A nanobody against a bacterial DUF1844 protein

The site on this bacterial DUF1844 domain-containing protein posed a problem of mixed chemistry. Its helices set small polar serines and charged side chains among hydrophobic ones, while its loops presented prolines, aliphatic groups and backbone available for hydrogen bonding. A binder had to cover the nonpolar surface without paying too much to strip water from the rest.

The target sequence was: MFSKAEETASEDKSEDKKASSEDKTKKSDKSRKSEPRLPEINFPTFIFSLHSSVLMQLGLIEDPVSGKNMKNLPAAKQTIDILGMLEEKTRGNLTNEEENMLKNILYDLRIMYVKEKGI

The starting nanobody (VHH) was: EVQLVESGGGLVQPGGSLRLSCAASGFTLRYYNMSWVRQAPGKGLEWIGTIYPVGFTSYNPSLKSLVTISRDNSKNTLYLQMNSLRAEDTATYYCAALIYFLFFLGLSVKMYWGQGTTVTVSS

The predicted pose of the binder on its target:
Amino acid sequence: MFSKAEETASEDKSEDKKASSEDKTKKSDKSRKSEPRLPEINFPTFIFSLHSSVLMQLGLIEDPVSGKNMKNLPAAKQTIDILGMLEEKTRGNLTNEEENMLKNILYDLRIMYVKEKGI
Amino acid sequence: EVQLVESGGGLVQPGGSLRLSCAASGFTLRYYNMSWVRQAPGKGLEWIGTIYPVGFTSYNPSLKSLVTISRDNSKNTLYLQMNSLRAEDTATYYCAALIYFLFFLGLSVKMYWGQGTTVTVSS
């Protein structure tokens, strides 16, 4: 389940390795005429996207689009609460792997939130 | 400035073992989905496995019994242990860091790749 999204993402690397050395920002990506390939959406990859959002809002990783650190503790708390709501609303409807992943993500993020709040 | 550097490749005999390392700099490895991927000569990329930020691992079912992924967060380093190596395990091995995020156009992924390290299994 989790491996499908990683497999898809790793397959995209094979297209890039050919054009490695002449890259000079020369508008260069013109050979990519097909639509960008989006990762497979499933419950784990959605949860990982929310997990990343909390990490960004805690200031622990950079926003992958802007490259900026975008600390926002109130937003981090709200996103953690959204994950908590998802855990409650999905109770009894997750695989054991999905349930354990979400439980551990919430535990980890709540601890990080307390640390970043400083109290 | 994000950089991944694999090492530990080389020549190994069939049946042997090898441990590859991937040193990360410019980011904190424990916050990312960290994957190993390999490419045999003339073949496409093959996903080996991933270690997630909370420490869970997931493996390609065809390789599960032969490999173990681990990390040392204090050294910011990812590892791949390979055992019982065969000629078909000859490949360039890459580490990758992945982060999933929502953007206006749907679910997206950002990936950072290492340069690869070559493993040759030959008698």

All structures and shifts in binding described here came from computation, not from experiment. Residues were numbered sequentially along each chain, without an antibody numbering scheme. Each step changed the binder, working from the parent sequence, meaning the best design up to that point.

The first step changed tyrosine 31 to tryptophan in CDR1 and phenylalanine 101 to leucine in CDR3, and gave a poorer predicted binder. Trp31 met the same target residues as the tyrosine, Leu55, Leu60, Ile61 and Met112, so its larger ring found no new partner. Leu101 kept the target's Pro64 but lost Val65, and the pose shifted at the cost of some framework contacts. Thinner coverage of that nonpolar loop may have mattered, although neither change was tested alone.

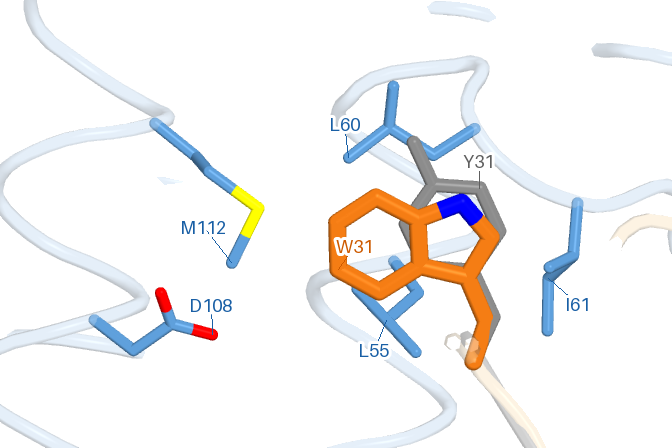
Tyrosine 31 to tryptophan near target Leu55, Leu60, Ile61 and Met112, with the old side chain gray, the new one orange and target residues blue. Here and below, any dashes link polar atoms that lie close in one sampled model; the discussion ignores those that don't recur across predictions.

Next came leucine 105 to glycine and leucine 107 to valine, both in CDR3, and the modelled interaction became stronger. Leu105 had only grazed the target's Leu38, and the glycine had no lasting partner. Leu107 had lain against target Pro39, Ile41 and Thr45, whereas the valine met Ile41, Phe46 and Ser49. A shorter, branched hydrocarbon may have fitted better between loop and helix, or glycine may have eased the bend of CDR3. Both changes entered the parent sequence.

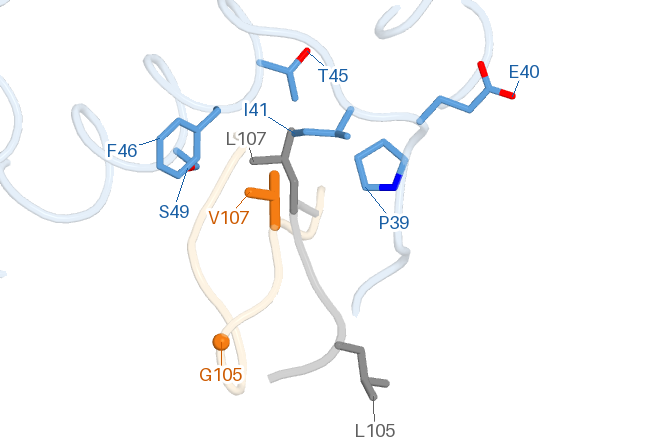
Leucine 107 to valine and leucine 105 to glycine, with target Pro39, Ile41, Thr45, Phe46 and Ser49.

Changing tyrosine 100 to isoleucine in CDR3 made the modelled interaction much weaker. The tyrosine had spanned the target's Pro39, Thr45, Phe48 and Ser49, while its backbone formed a hydrogen bond to Ser52. Isoleucine retained only Pro39. The pose moved, and the binder's Val107 came away from target Ile41 and Ser49. A side chain branched so close to the backbone apparently could not fill the space as the ring had.

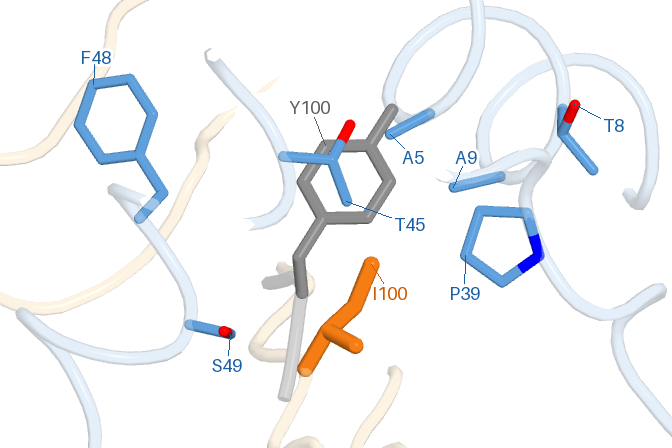
Tyrosine 100 to isoleucine, with target Pro39, Thr45, Phe48 and Ser49.

In CDR1, tyrosine 32 to asparagine produced a poorer predicted binder. The ring had rested against the target's Ile61, but the short amide made no persistent contact, and the binder's Ile99 also lost target Ser52. Asparagine was probably too small and polar to cover this aliphatic surface or to support the neighbouring loop.

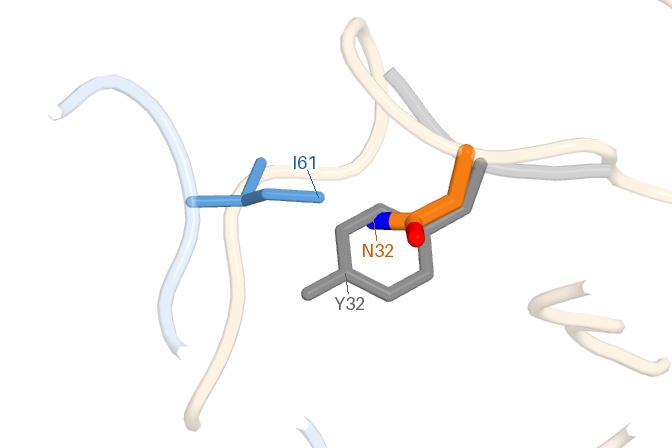
Tyrosine 32 to asparagine, with target Ile61.

Arginine 30 to lysine, also in CDR1, left predicted binding about the same, and arginine was retained. Although Arg30 had formed a salt bridge with the target's Asp108 in the starting model, in the parent sequence it only brushed Asp108 and Met112. Lysine held neither, and as the pose shifted the binder's Tyr32 left target Ile61. The arginine seemed to have been contributing little.

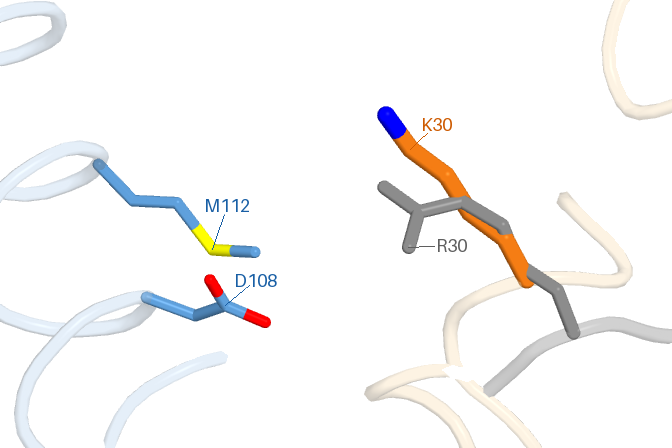
Arginine 30 to lysine, with target Asp108 and Met112.

The modelled interaction was next tested with glycine 106 to valine in CDR3, and it grew stronger. Glycine had lacked a regular partner, and valine made only light contact with the target's Leu38. Elsewhere, binder Phe56 gained target Asn104, binder Val107 gained target Pro39, and binder Lys110 formed a hydrogen bond to the backbone of target Ser34, though binder Tyr32 lost target Ile61. The benefit may have been indirect, since valine restricts a backbone that glycine leaves flexible. Val106 was carried forward.

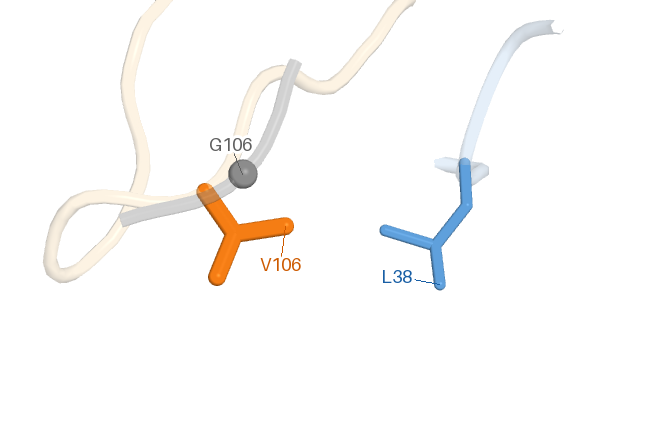
Glycine 106 to valine, with target Leu38.

Serine 108 to leucine and methionine 111 to aspartate, made together in CDR3, gave a better predicted binder. The serine had skimmed the target loop from Pro36 to Pro39, whereas leucine settled against Pro36 and Leu38, matching hydrocarbon with hydrocarbon. Asp111 lay against the target's Lys13, as methionine had; the charges were complementary, but no salt bridge appeared. Binder Phe101 gained target Met56, while binder Lys110 lost its bond to target Ser34. The credit could not be divided, and both changes joined the parent sequence.

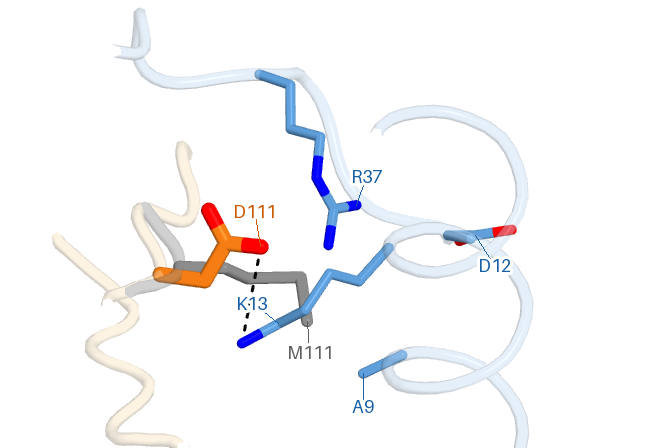
Methionine 111 to aspartate, with target Ala9, Asp12, Lys13 and Arg37.

With phenylalanine 101 to lysine and aspartate 111 to tryptophan, the modelled interaction weakened sharply. Phe101 had covered a nonpolar cluster of target Pro36, Met56, Pro64 and Val65, which lysine exchanged for a salt bridge to Asp63. Position 111 left the target's Lys13, and the tryptophan lay along Phe2 to Glu6 and against Pro39, hydrogen bonding to the backbone of Ala5. These contacts belonged to a different pose, and evidently did not make up for the arrangement they replaced.

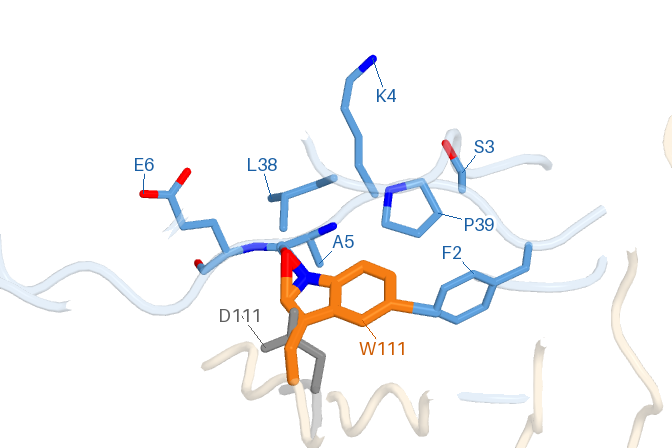
Aspartate 111 to tryptophan, with target Phe2 to Glu6, Leu38 and Pro39.

Another CDR3 step paired leucine 102 to glutamine with lysine 110 to phenylalanine, and the result was a far poorer predicted binder. Gln102 kept the leucine's contact with target Ser49, added Leu50, and made hydrogen bonds through its backbone to Ser49 and Ser53. Lys110, which by now bonded to the backbone of target Pro64, gave way to a ring lying against Glu62 and Pro64. The binder took up a different pose, so the local contacts could not show which change was responsible.

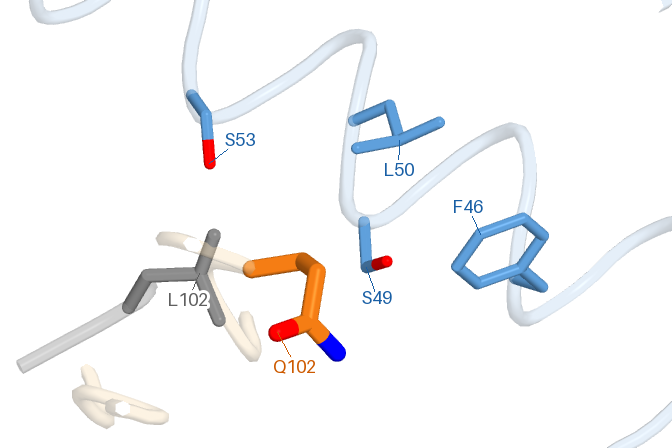
Leucine 102 to glutamine, with target Phe46, Ser49, Leu50 and Ser53.

Valine 107 to threonine greatly weakened the modelled interaction. Valine had touched the target's Pro39, Ile41 and Ser49, but threonine held only Pro39. The pose shifted, breaking the hydrogen bonds from binder Asn33 to target Glu6 and from binder Tyr52 to the backbone of target Phe2. Because threonine has nearly the shape of valine, with a hydroxyl in place of a methyl, the likely cause was polarity: a hydroxyl is costly to bury without a partner.

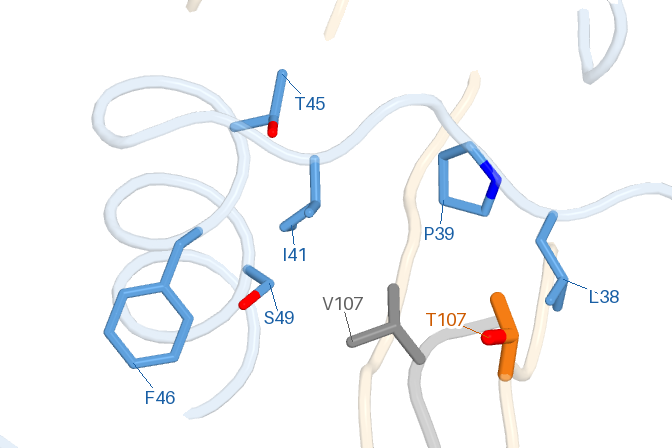
Valine 107 to threonine, with target Pro39, Ile41, Phe46 and Ser49.

The change of leucine 98 to glutamate in CDR3 yielded neither a better nor a poorer predicted binder, and was not kept. Leucine had made glancing contact with the target's Glu6 and Ala9, and glutamate was just as loosely associated with Met1 and Arg37. Although the pose moved and some other contacts changed, this lightly engaged position appeared able to accept a charge.

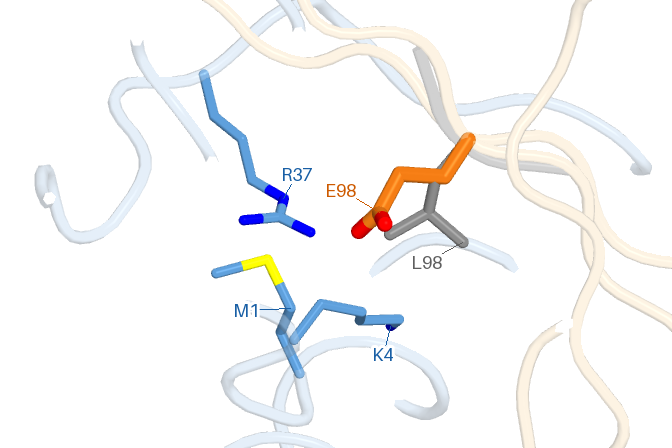
Leucine 98 to glutamate, with target Met1, Lys4 and Arg37.

After valine 109 to threonine in CDR3, the design was a much poorer predicted binder. Val109 had rested on the target's Arg37 and Pro39 and shared a main-chain hydrogen bond with Arg37. In a shifted pose, threonine lost that bond and scarcely reached Pro36 and Arg37. Both amino acids offer the same backbone groups, which suggested that the nonpolar side chain had held the two chains in register.

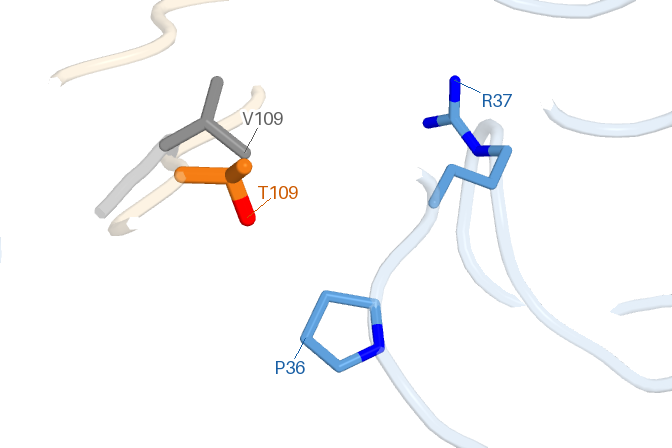
Valine 109 to threonine, with target Pro36 and Arg37.

Isoleucine 99 to serine, again in CDR3, left the modelled interaction far weaker. Isoleucine had bridged Ser52 on a target helix and Pro64 in the loop beyond it, while serine kept only a faint contact with Ser52. The binder shifted, and its framework residues Leu45 and Trp47 lost target Ser14 and Ser3, respectively. Hydrophobic bulk here probably helped to seat the whole domain.

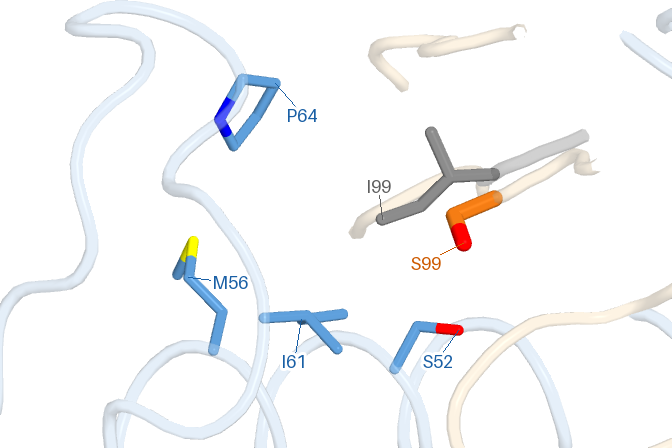
Isoleucine 99 to serine, with target Ser52, Met56, Ile61 and Pro64.

A step combining leucine 102 to tyrosine with leucine 108 to tyrosine gave a much poorer predicted binder. Position 102 moved from the target's Ser49 to Phe46, and position 108 left the target's Pro36 and Leu38 for Pro64 and Val65, in an altogether different pose. One or both rings may have been too large for the places the leucines had occupied.

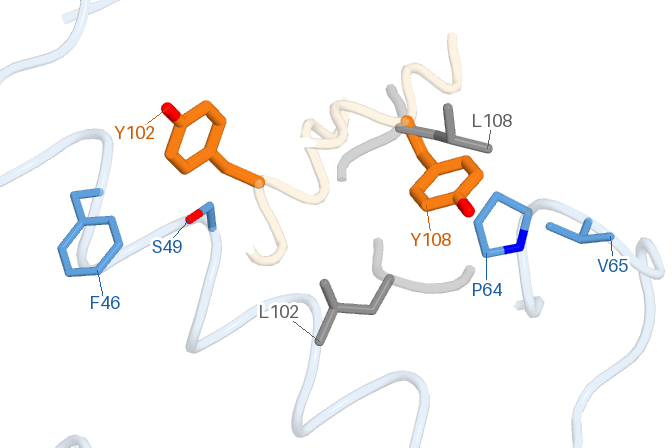
Leucine 102 to tyrosine and leucine 108 to tyrosine, with target Phe46, Ser49, Pro64 and Val65.

When valine 109 to tyrosine was joined with lysine 110 to threonine, the modelled interaction became much weaker. Tyr109 touched target Pro36 but gave up the valine's contacts with Arg37 and Pro39, including the main-chain hydrogen bond. Thr110 had no stable partner where lysine had reached the backbone of target Pro64. The pose shifted, plausibly because CDR3 had loosened its hold on both target loops at once.

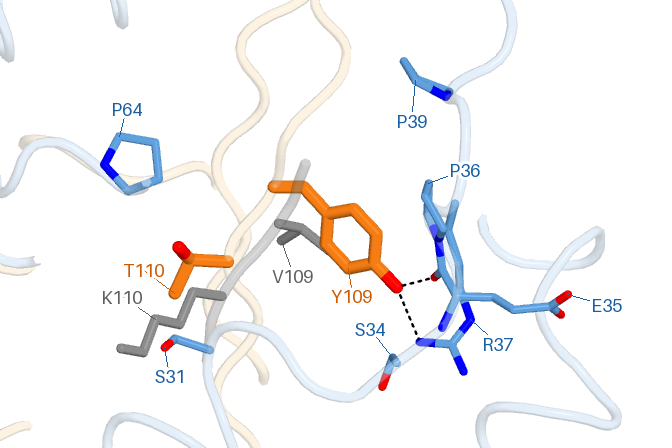
Valine 109 to tyrosine and lysine 110 to threonine, with target Pro36, Arg37, Pro39 and Pro64.

Leucine 98 to tyrosine with tyrosine 100 to arginine made a far poorer predicted binder. Tyr98 sat more firmly on the target's Ala9 than leucine had. Arg100 preserved contact with target Thr45, Phe48 and Ser49 and the backbone hydrogen bond to Ser52, but lost Pro39. In CDR2, binder Tyr52 and Val54 both parted from target Met101. Placing a charge where an aromatic ring had been may have been costly, though this step did not isolate it.

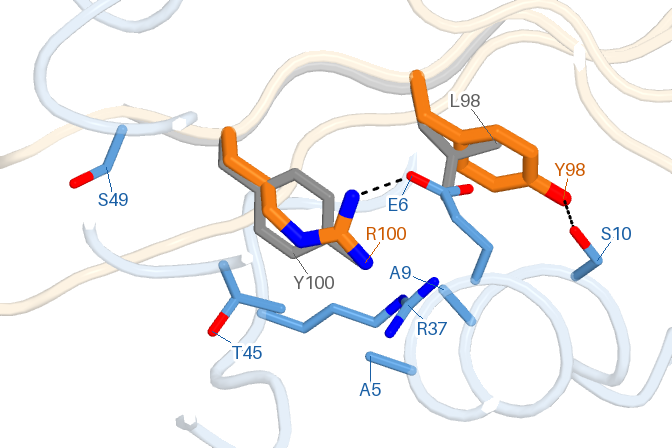
Tyrosine 100 to arginine and leucine 98 to tyrosine, with target Glu6, Ala9, Thr45 and Ser49.

Tyrosine 52 to tryptophan in CDR2, together with tyrosine 100 to leucine, weakened the modelled interaction greatly. Trp52 stayed against the target's Phe2, Glu6 and Phe48 but lacked the tyrosine's contact with Met101 and its hydrogen bond to the Phe2 backbone. Leu100 kept every partner of Tyr100, although binder Leu102 lost target Ser49. The missing hydrogen bond or the loss of a flat ring at position 100 could have contributed, but the contacts only partly explained so large an effect.

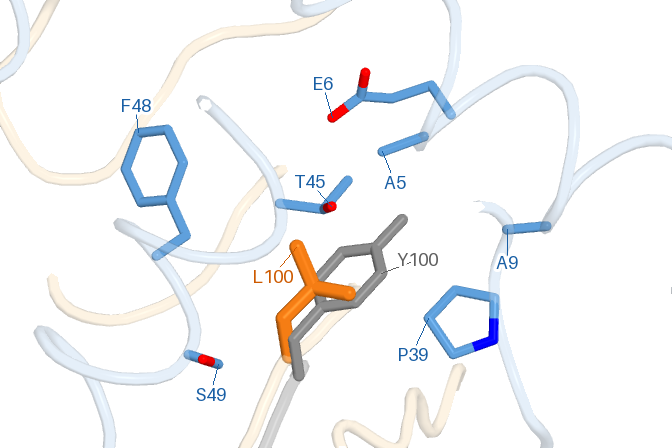
Tyrosine 100 to leucine, with target Pro39, Thr45, Phe48 and Ser49.

The best design overall carried leucine 105 to glycine, glycine 106 to valine, leucine 107 to valine, serine 108 to leucine and methionine 111 to aspartate, all in CDR3. It was a far better predicted binder than the starting nanobody, and its interface was modelled with confidence.

Its sequence was: EVQLVESGGGLVQPGGSLRLSCAASGFTLRYYNMSWVRQAPGKGLEWIGTIYPVGFTSYNPSLKSLVTISRDNSKNTLYLQMNSLRAEDTATYYCAALIYFLFFGVVLVKDYWGQGTTVTVSS

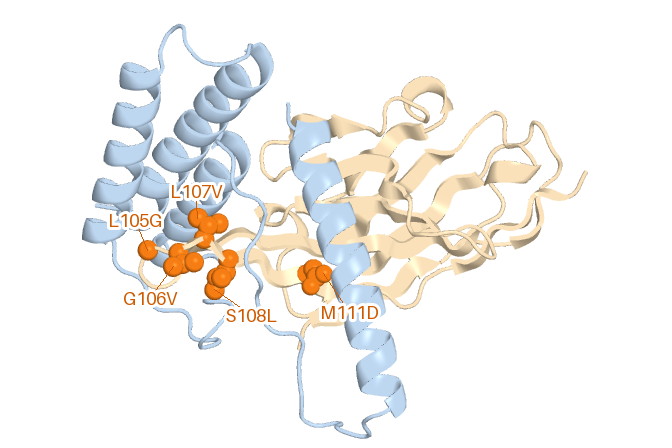
The whole final complex, with the target pale blue, the binder pale orange and the side chains that differed from the start as orange spheres.

The predictions favored a binder whose CDR3 laid closely fitted nonpolar side chains between the target's helix around Ser49 and its flanking loops. On the binder, that meant aliphatic bulk at Ile99, aromatic rings at Tyr100 and Phe101, compact valines at 106, 107 and 109, and leucines at 102 and 108. The evidence was most direct for positions 99, 100, 106, 107 and 109, each of which was changed alone. Hydrogen bonds from binder Tyr52, Val109 and Lys110 to the target backbone accompanied this packing, while binder Tyr31, Val54, Phe56 and the framework's Trp47 covered the surrounding surface.

Binder positions 30 and 98 each tolerated the single change tried there. The predictions disfavored small polar residues at 32, 99, 107 and 109, even when the shape was nearly conserved, and also the paired changes that brought positive charge to 100 or 101 or larger rings to 52, 102 or 108 through 111. They favored filling out the existing fit over new salt bridges or hydrogen bonds that came with a different pose.